The target is a bacterial helix-turn-helix domain-containing protein.

Target sequence: MATPRFLTLTDVAEVLNVSLSQVKALVRSGDLLGVKLGGRGVWRVEDSELEAYIQRMYAQTRESIRQGATDLD

Starting nanobody, numbered sequentially along the chain: QVQLVESGGGLVQAGGSLRLSCAASGRTDIVQLMGWFRQAQGKEREFVATILLKIGSPYYTNSVKGRFTISRDDATNTVYLQMNSLKPEDTAIYYCAAIRVVPIPGTPGLGLYFYWGQGTQVTVSS

Predicted structure:
């Protein structure tokens, strides 16, 4: 039995090791789906959506490698 | 920067089990995910399972859900893949991956940088 977990945008930033501003940009653009919970509309990201976003990043990374994109590291 | 050492591969009969291990060392502080990918002969490397290191949230490709379990040991920077109910189509070289999330300049999107192990062969006979 799985219970959805909802992460704050700050939690997402820590998990991905990116700035809160970057996370807000992802939500604003729709790249990362956020939901508003509660009467105040506080933003959250479901853990399953975070995993789905990572899968989309993986797909994009594979495409860049196939096209000979340079190593960022 | 990140070194990965896999172990646990081998030959097993269909329906059997194997447990893969991957120990990470070096700059493990820059890695957000670890996981397993596999490559069968003549095919592209494909995703099997990942785990978000900070929160322990696992994710699986559909064909292994319910049969494979990824887990980690925080104290040793080691991830495991418990593979049960193995099928011949699971035969592949299994690669451990450490995954760093990186910004893409000029876009709100993010990219991934991969560190790979050398791979361990898993062979499932009928």
């Amino acid at each position: 039995m799985a219970t959805p977990r909802f992460l704050t945008l700050t939690d997402v930033a820590e998990v991905l090791n990116v700035s809160l501003s970057q996370v807000k940009a992802l939500v604003r653009s729709g790249d990362l789906l956020g939901v508003k919970l509660g009467g105040r509309g506080v933003w959250r990201v479901e853990d399953s959506e975070l995993e789905a976003y990572i899968q989309r990043m993986y797909a994009q990374t594979r495409e860049s490698i196939r096209q000979g994109a340079t190593d960022l590291d | 920067q990140v070194q990965l050492v896999e172990s646990g591969g081998g030959l097993v009969q269909a329906g059997g089990s194997l447990r893969l291990s991957c120990a990470a060392s070096g700059r493990t502080d820059i890695v957000q995910l670890m996981g397993w990918f596999r490559q069968a002969q003549g095919k592209e490397r494909e995703f099997v399972a990942t785990i978000l290191l900070k929160i322990g949230s696992p994710y699986y490709t559909n064909s292994v859900k319910g049969r494979f379990t990824i887990s980690r040991d925080d104290a040793t920077n080691t991830v495991y893949l418990q593979m049960n109910s193995l099928k011949p189509e699971d035969t592949a070289i299994y690669y451990c991956a450490a995954i760093r999330v990186v910004p893409i300049p000029g876009t709100p999107g993010l990219g991934l940088y991969f560190y790979w192990g050398q791979g361990t062969q898993v062979t499932v006979s009928s």

All structures and binding outcomes here come from computation, and none has been measured.

## Candidate 1: position 110

Swapping Leu110 to Trp in the binder's CDR3 loop is predicted to make binding worse. Leucine nestles among the target's Val18, Gln22, Leu26 and Met57, and its backbone hydrogen-bonds to Tyr53. With tryptophan, the complex has no reliable modelled arrangement. The large, rigid ring may not fit this mostly hydrophobic pocket.

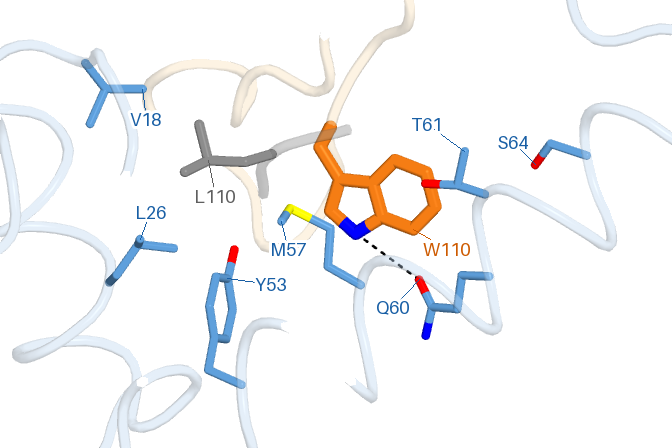
Leu110 to Trp, with the old side chain in gray, the new one in orange and target residues, including Val18, Leu26 and Tyr53, in blue. Throughout, dashed lines are the polar contacts of just the one model drawn; the text goes by what most predictions agree on, which may be fewer bonds.

## Candidate 2: position 112

Leu112 to Asn, also in CDR3, comes out behind in the prediction. Leucine lies against Met57, Tyr58 and Thr61 on a target helix, with a backbone hydrogen bond to Thr61. The variant cannot be placed with confidence. Asparagine is similar in size but polar, so it probably makes a poor cover for this greasy surface.

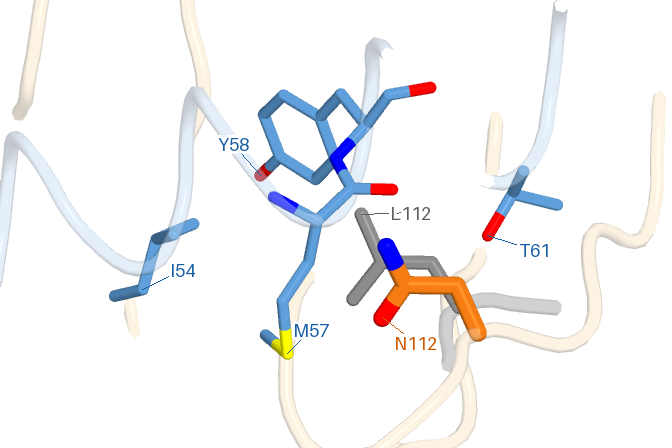
Leu112 to Asn beside the target's Met57, Tyr58 and Thr61.

## Candidate 3: position 107

Changing Thr107 to Lys in CDR3 leaves predicted binding about the same. Neither side chain makes lasting contact with the target, which may be why the added charge matters little. The binder's Tyr113 picks up the target's Leu72, to no evident benefit.

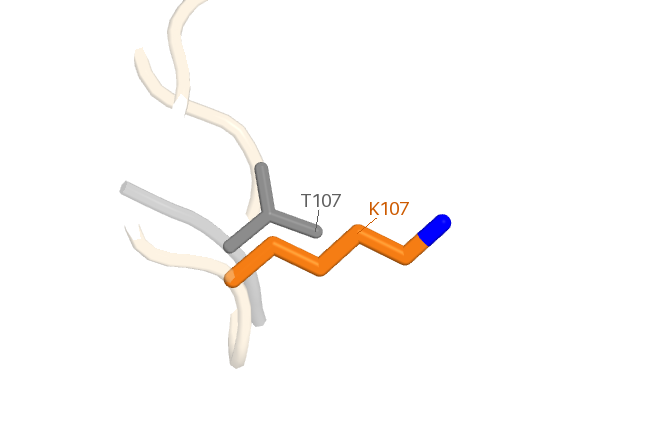
Thr107 to Lys, with no target residue near enough to draw.

## Candidate 4: positions 59 and 109

Tyr59 to Arg in CDR2, together with Gly109 to Leu in CDR3, is computed to be roughly neutral. Tyrosine rests against the target's Glu51 and Gln55, while arginine keeps only Gln55. Position 109 just grazes the target either way.

The binder's Val101 gains the target's Met57, but framework residues Phe37, Glu44 and Phe47 lose their respective contacts with the target's Tyr58, Arg62 and Gln55. The starting design remains the current lead.

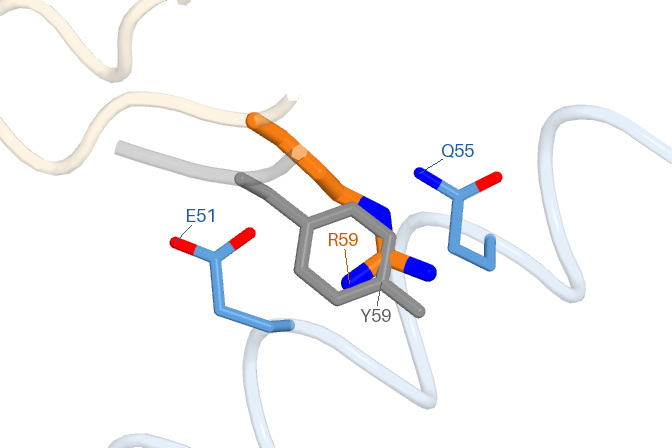
Tyr59 to Arg near the target's Glu51 and Gln55.

## Candidate 5: position 52

With Leu52 to Ile in CDR2, the prediction hardly moves. Both side chains touch the target's Leu50 and Ile54, and isoleucine trades Val15 for Glu51. This spot seems to accept either hydrophobic shape, and the current lead keeps leucine.

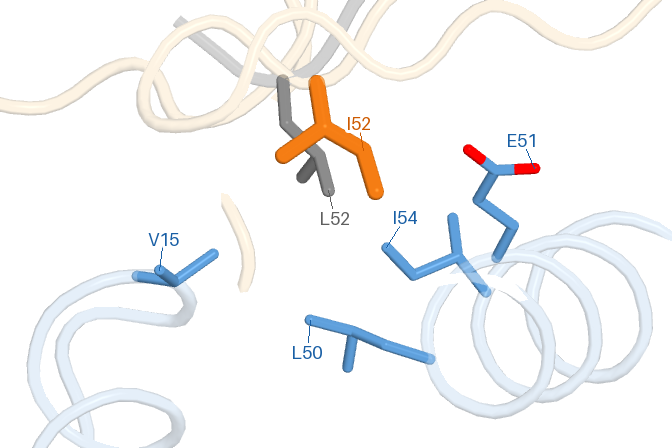
Leu52 to Ile among the target's Val15, Leu50, Glu51 and Ile54.

## Candidate 6: positions 58 and 110

Pairing Pro58 to Gln in CDR2 with Leu110 to Gln gives a predicted loss. Proline only brushes the target's Glu51, whereas Leu110 fills the pocket by the target's Val18 and Leu26. No dependable binding geometry emerges for the variant. A polar amide in that pocket is a plausible cause, though removing proline could also loosen CDR2.

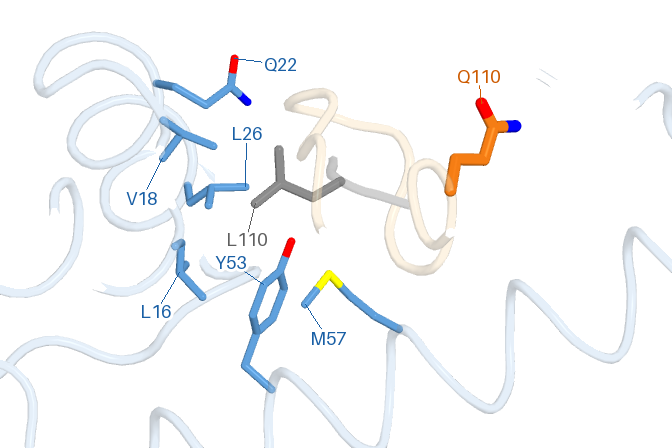
Leu110 to Gln, overlaid on the earlier design's pose, near the target's Val18, Gln22, Leu26 and Tyr53.

## Candidate 7: positions 34 and 57

Met34 to Leu in CDR1, combined with Ser57 to Lys in CDR2, comes out ahead in the prediction. Position 34 has no stable target contact before or after. Ser57 hydrogen-bonds to the target's Glu51, while the longer, positively charged lysine reaches Thr3 and forms a salt bridge with Asp47.

Elsewhere, the binder's Thr50 gains a hydrogen bond to the target's Tyr58, and Lys54 meets the target's Glu14. The binder's Tyr59 and Phe114 let go of Gln55 and Tyr58, respectively. The salt bridge is an appealing explanation, but this candidate cannot separate the two swaps. Both enter the current lead.

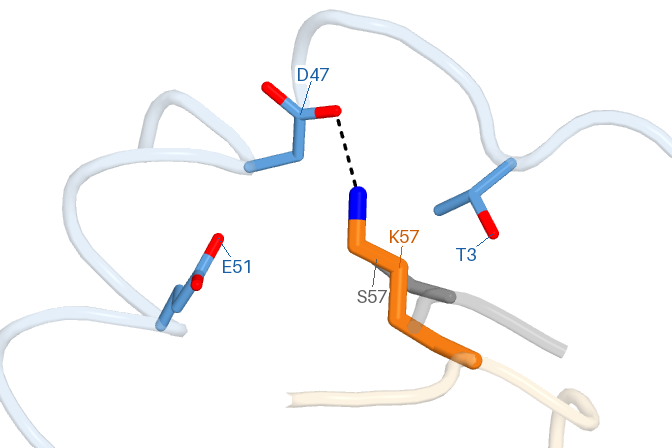
Ser57 to Lys with the target's Thr3, Asp47 and Glu51.

## Candidate 8: positions 54 and 59

Two CDR2 swaps, Lys54 to Tyr and Tyr59 to His, are together expected to hurt. Tyrosine at 54 still touches the target's Glu14 and Val15, but a hydrogen bond replaces the salt bridge to Glu14. Histidine at 59 keeps the target's Glu51 and exchanges Ile54 for Gln55.

The binder's Thr50 and Ile99 also stop leaning on the target's Tyr58, although new contacts appear elsewhere. Either the lost charge pair or the more polar residue at 59 could be responsible.

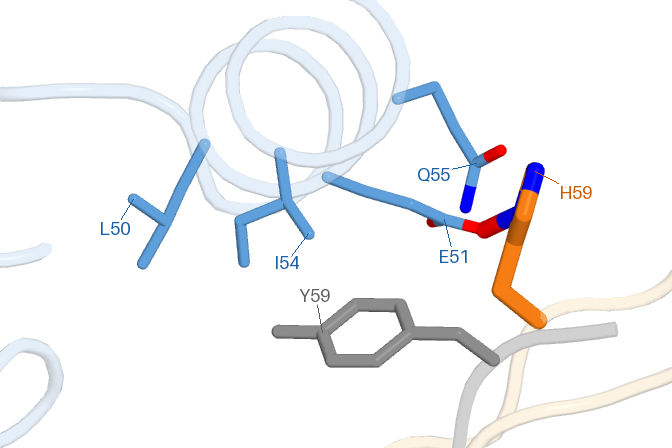
Tyr59 to His beside the target's Glu51, Ile54 and Gln55.

## Candidate 9: positions 33 and 114

Leu33 to Tyr in CDR1 plus Phe114 to Leu in CDR3 is computed to be unfavorable. In the current lead, Leu33 lightly touches the target's Ile54 and Tyr58, and Phe114 sits against Thr61. The variant's placement is too uncertain to read contacts from. Tyrosine might crowd the target helix, but the swaps' effects cannot be told apart.

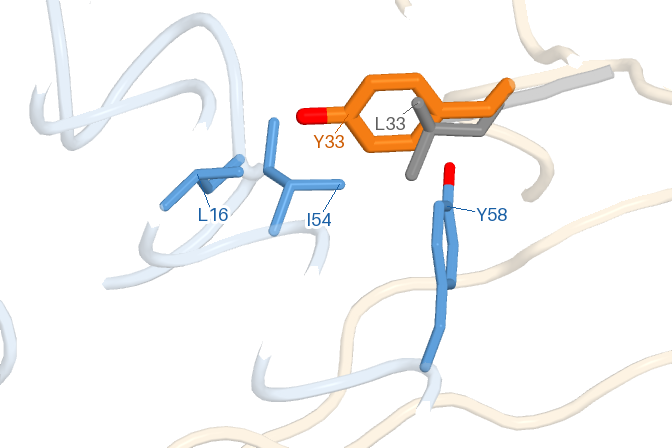
Leu33 to Tyr, superimposed on the earlier design's pose, near the target's Leu16, Ile54 and Tyr58.

## Candidate 10: position 113

Tyr113 to Ile in CDR3 makes no real difference to predicted binding. Neither residue holds a consistent contact with the target, so the aromatic ring appears dispensable.

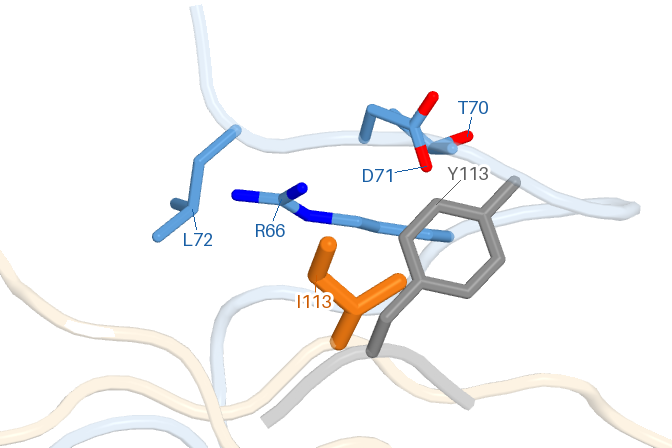
Tyr113 to Ile with the target's Arg66, Thr70, Asp71 and Leu72.

## Candidate 11: positions 113 and 114

Combining Tyr113 to Leu with Phe114 to Tyr comes out level with the current lead in the prediction. Leu113 only skims the target's Asp71. Tyr114 lies against the target's Thr61 as phenylalanine does, its hydroxyl adding no evident partner. The binder's Lys54 loses touch with the target's Glu14, and neither swap is kept.

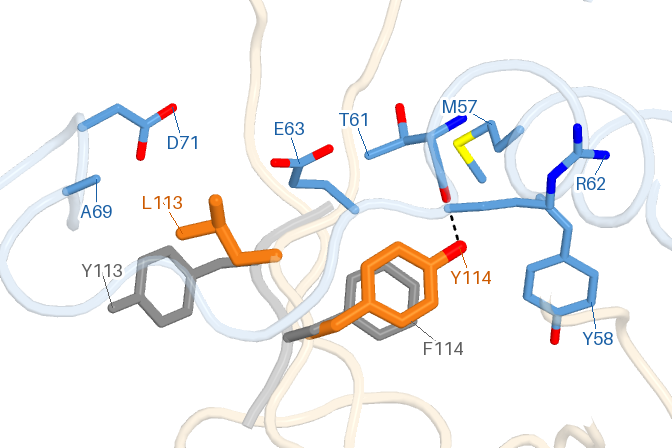
Phe114 to Tyr and Tyr113 to Leu near the target's Tyr58, Thr61 and Asp71.

## Candidate 12: position 59

Tyr59 to Leu brings a large predicted gain. Leucine touches the same target residues as tyrosine, Glu51 and Ile54, so its own contacts do not explain the result. Nearby, the binder's Leu52 now meets the target's Ile54, and Lys57 adds a salt bridge to Glu51.

A compact, nonpolar side chain may let CDR2 settle more snugly against this helix than tyrosine, arginine or histidine does, although the last two appear only alongside other swaps. Leu59 joins the current lead.

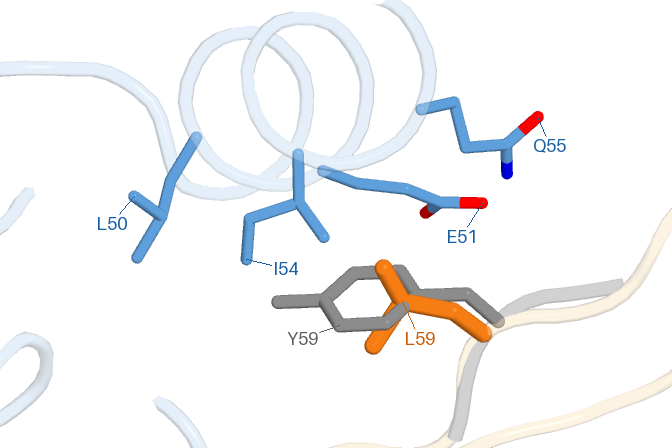
Tyr59 to Leu beside the target's Leu50, Glu51, Ile54 and Gln55.

## Candidate 13: positions 110 and 112

With Leu110 to Val and Leu112 to Met, the design is predicted to bind far worse. Valine keeps contact with the target's Tyr53 but loses Val18, Gln22, Leu26 and the backbone hydrogen bond. Methionine preserves leucine's contacts with the target's Met57 and Tyr58. The binder's Glu44 also ends up near the target's like-charged Glu63.

The contacts point to valine being too short for the pocket, though methionine may share the blame.

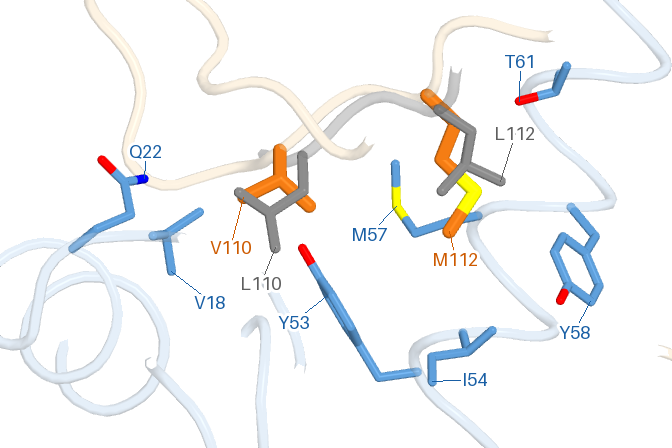
Leu110 to Val and Leu112 to Met with the target's Val18, Gln22, Tyr53, Met57 and Tyr58.

## Candidate 14: position 114

Phe114 to Ile leaves the computed outcome essentially unchanged. Isoleucine makes only glancing contact with the target's Thr61 and Gly68, where phenylalanine rests on Thr61. The ring thus seems to contribute little, which hints that Tyr33 is the more damaging swap in candidate 9.

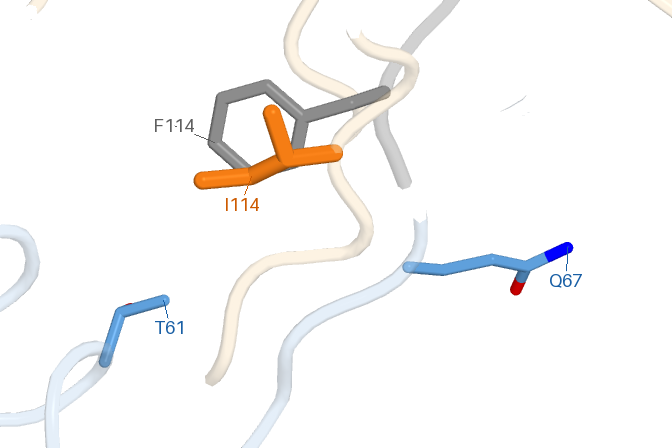
Phe114 to Ile near the target's Thr61 and Gln67.

## Candidate 15: position 57

Reverting Lys57 to Ser falls behind in the prediction. Lysine forms salt bridges with the target's Asp47 and Glu51, while serine holds no lasting contact. The binder's Tyr60 also loses its backbone hydrogen bond to the target's Gln55.

This swap isolates position 57 and supports the value of a long, positive side chain beside that acidic pair. Whether Leu34 contributes anything remains open.

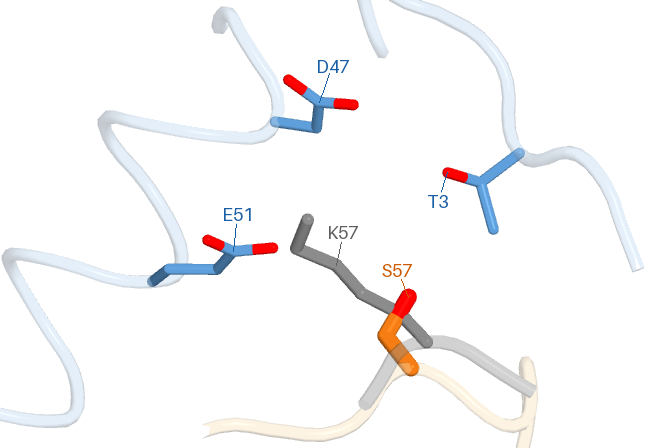
Lys57 to Ser with the target's Thr3, Asp47 and Glu51.

## Candidate 16: positions 33 and 108

Leu33 to Lys, together with Pro108 to Val in CDR3, produces a large predicted loss. Lysine still touches the target's Ile54 and gains a salt bridge to Glu51. Valine retains proline's backbone hydrogen bond to the target's Gln22 and its contact with Ala25, while trading Ser29 for Leu26.

Despite some new contacts elsewhere, the binder's Phe47 loses the target's Gln55 and Tyr58, and Thr50 loses its hydrogen bond to Tyr58. Burying a charge beside the target's Ile54 may be costly, or CDR3 may need proline's rigidity. Either way, a new salt bridge does not guarantee a predicted gain.

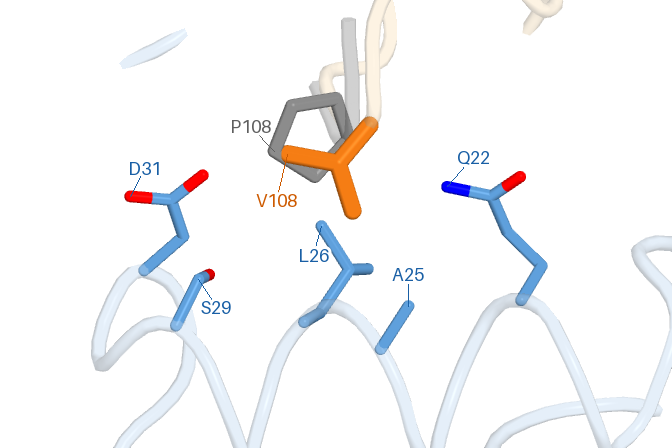
Pro108 to Val near the target's Gln22, Ala25, Leu26 and Ser29.

## The final design

Candidate 12 is the best overall, carrying Met34 to Leu, Ser57 to Lys and Tyr59 to Leu. It is predicted to bind far better than the starting nanobody, with moderate confidence in the modelled interface.

Final sequence: QVQLVESGGGLVQAGGSLRLSCAASGRTDIVQLLGWFRQAQGKEREFVATILLKIGKPLYTNSVKGRFTISRDDATNTVYLQMNSLKPEDTAIYYCAAIRVVPIPGTPGLGLYFYWGQGTQVTVSS

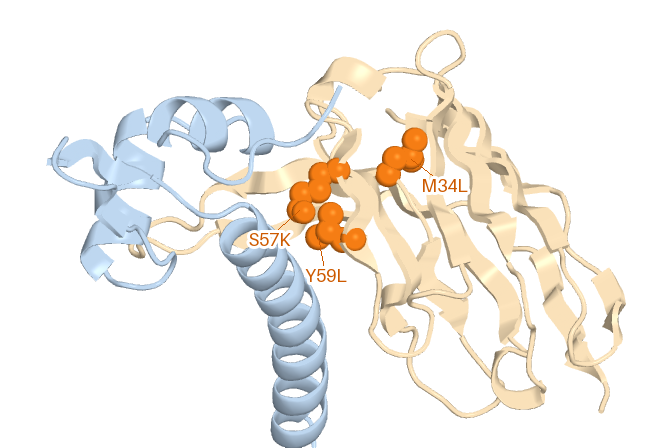
The whole final complex, with the target in pale blue, the binder in pale orange and side chains that differ from the start as orange spheres.

## What this target wants

The predictions favor well-fitted hydrophobic side chains against the target's helices. In CDR3, that means Leu110 in the pocket formed by the target's Val18, Gln22, Leu26 and Tyr53, and Leu112 against Met57 and Tyr58. In CDR2, they favor Leu59 by the target's Glu51 and Ile54, leucine or isoleucine at 52, and a positively charged Lys57 reaching the target's Asp47 and Glu51. The binder's Phe37, Phe47, Thr50 and Ile99 surround the target's Tyr58, though none is varied here.

Binder positions 107, 113 and 114 look tolerant but offer no predicted gain. The predictions argue against a bulky ring at 110 and a polar side chain at 112. With less certainty, because the evidence comes from paired swaps, they also discourage a shorter or polar residue at 110 and replacing Leu33, Lys54 or Pro108.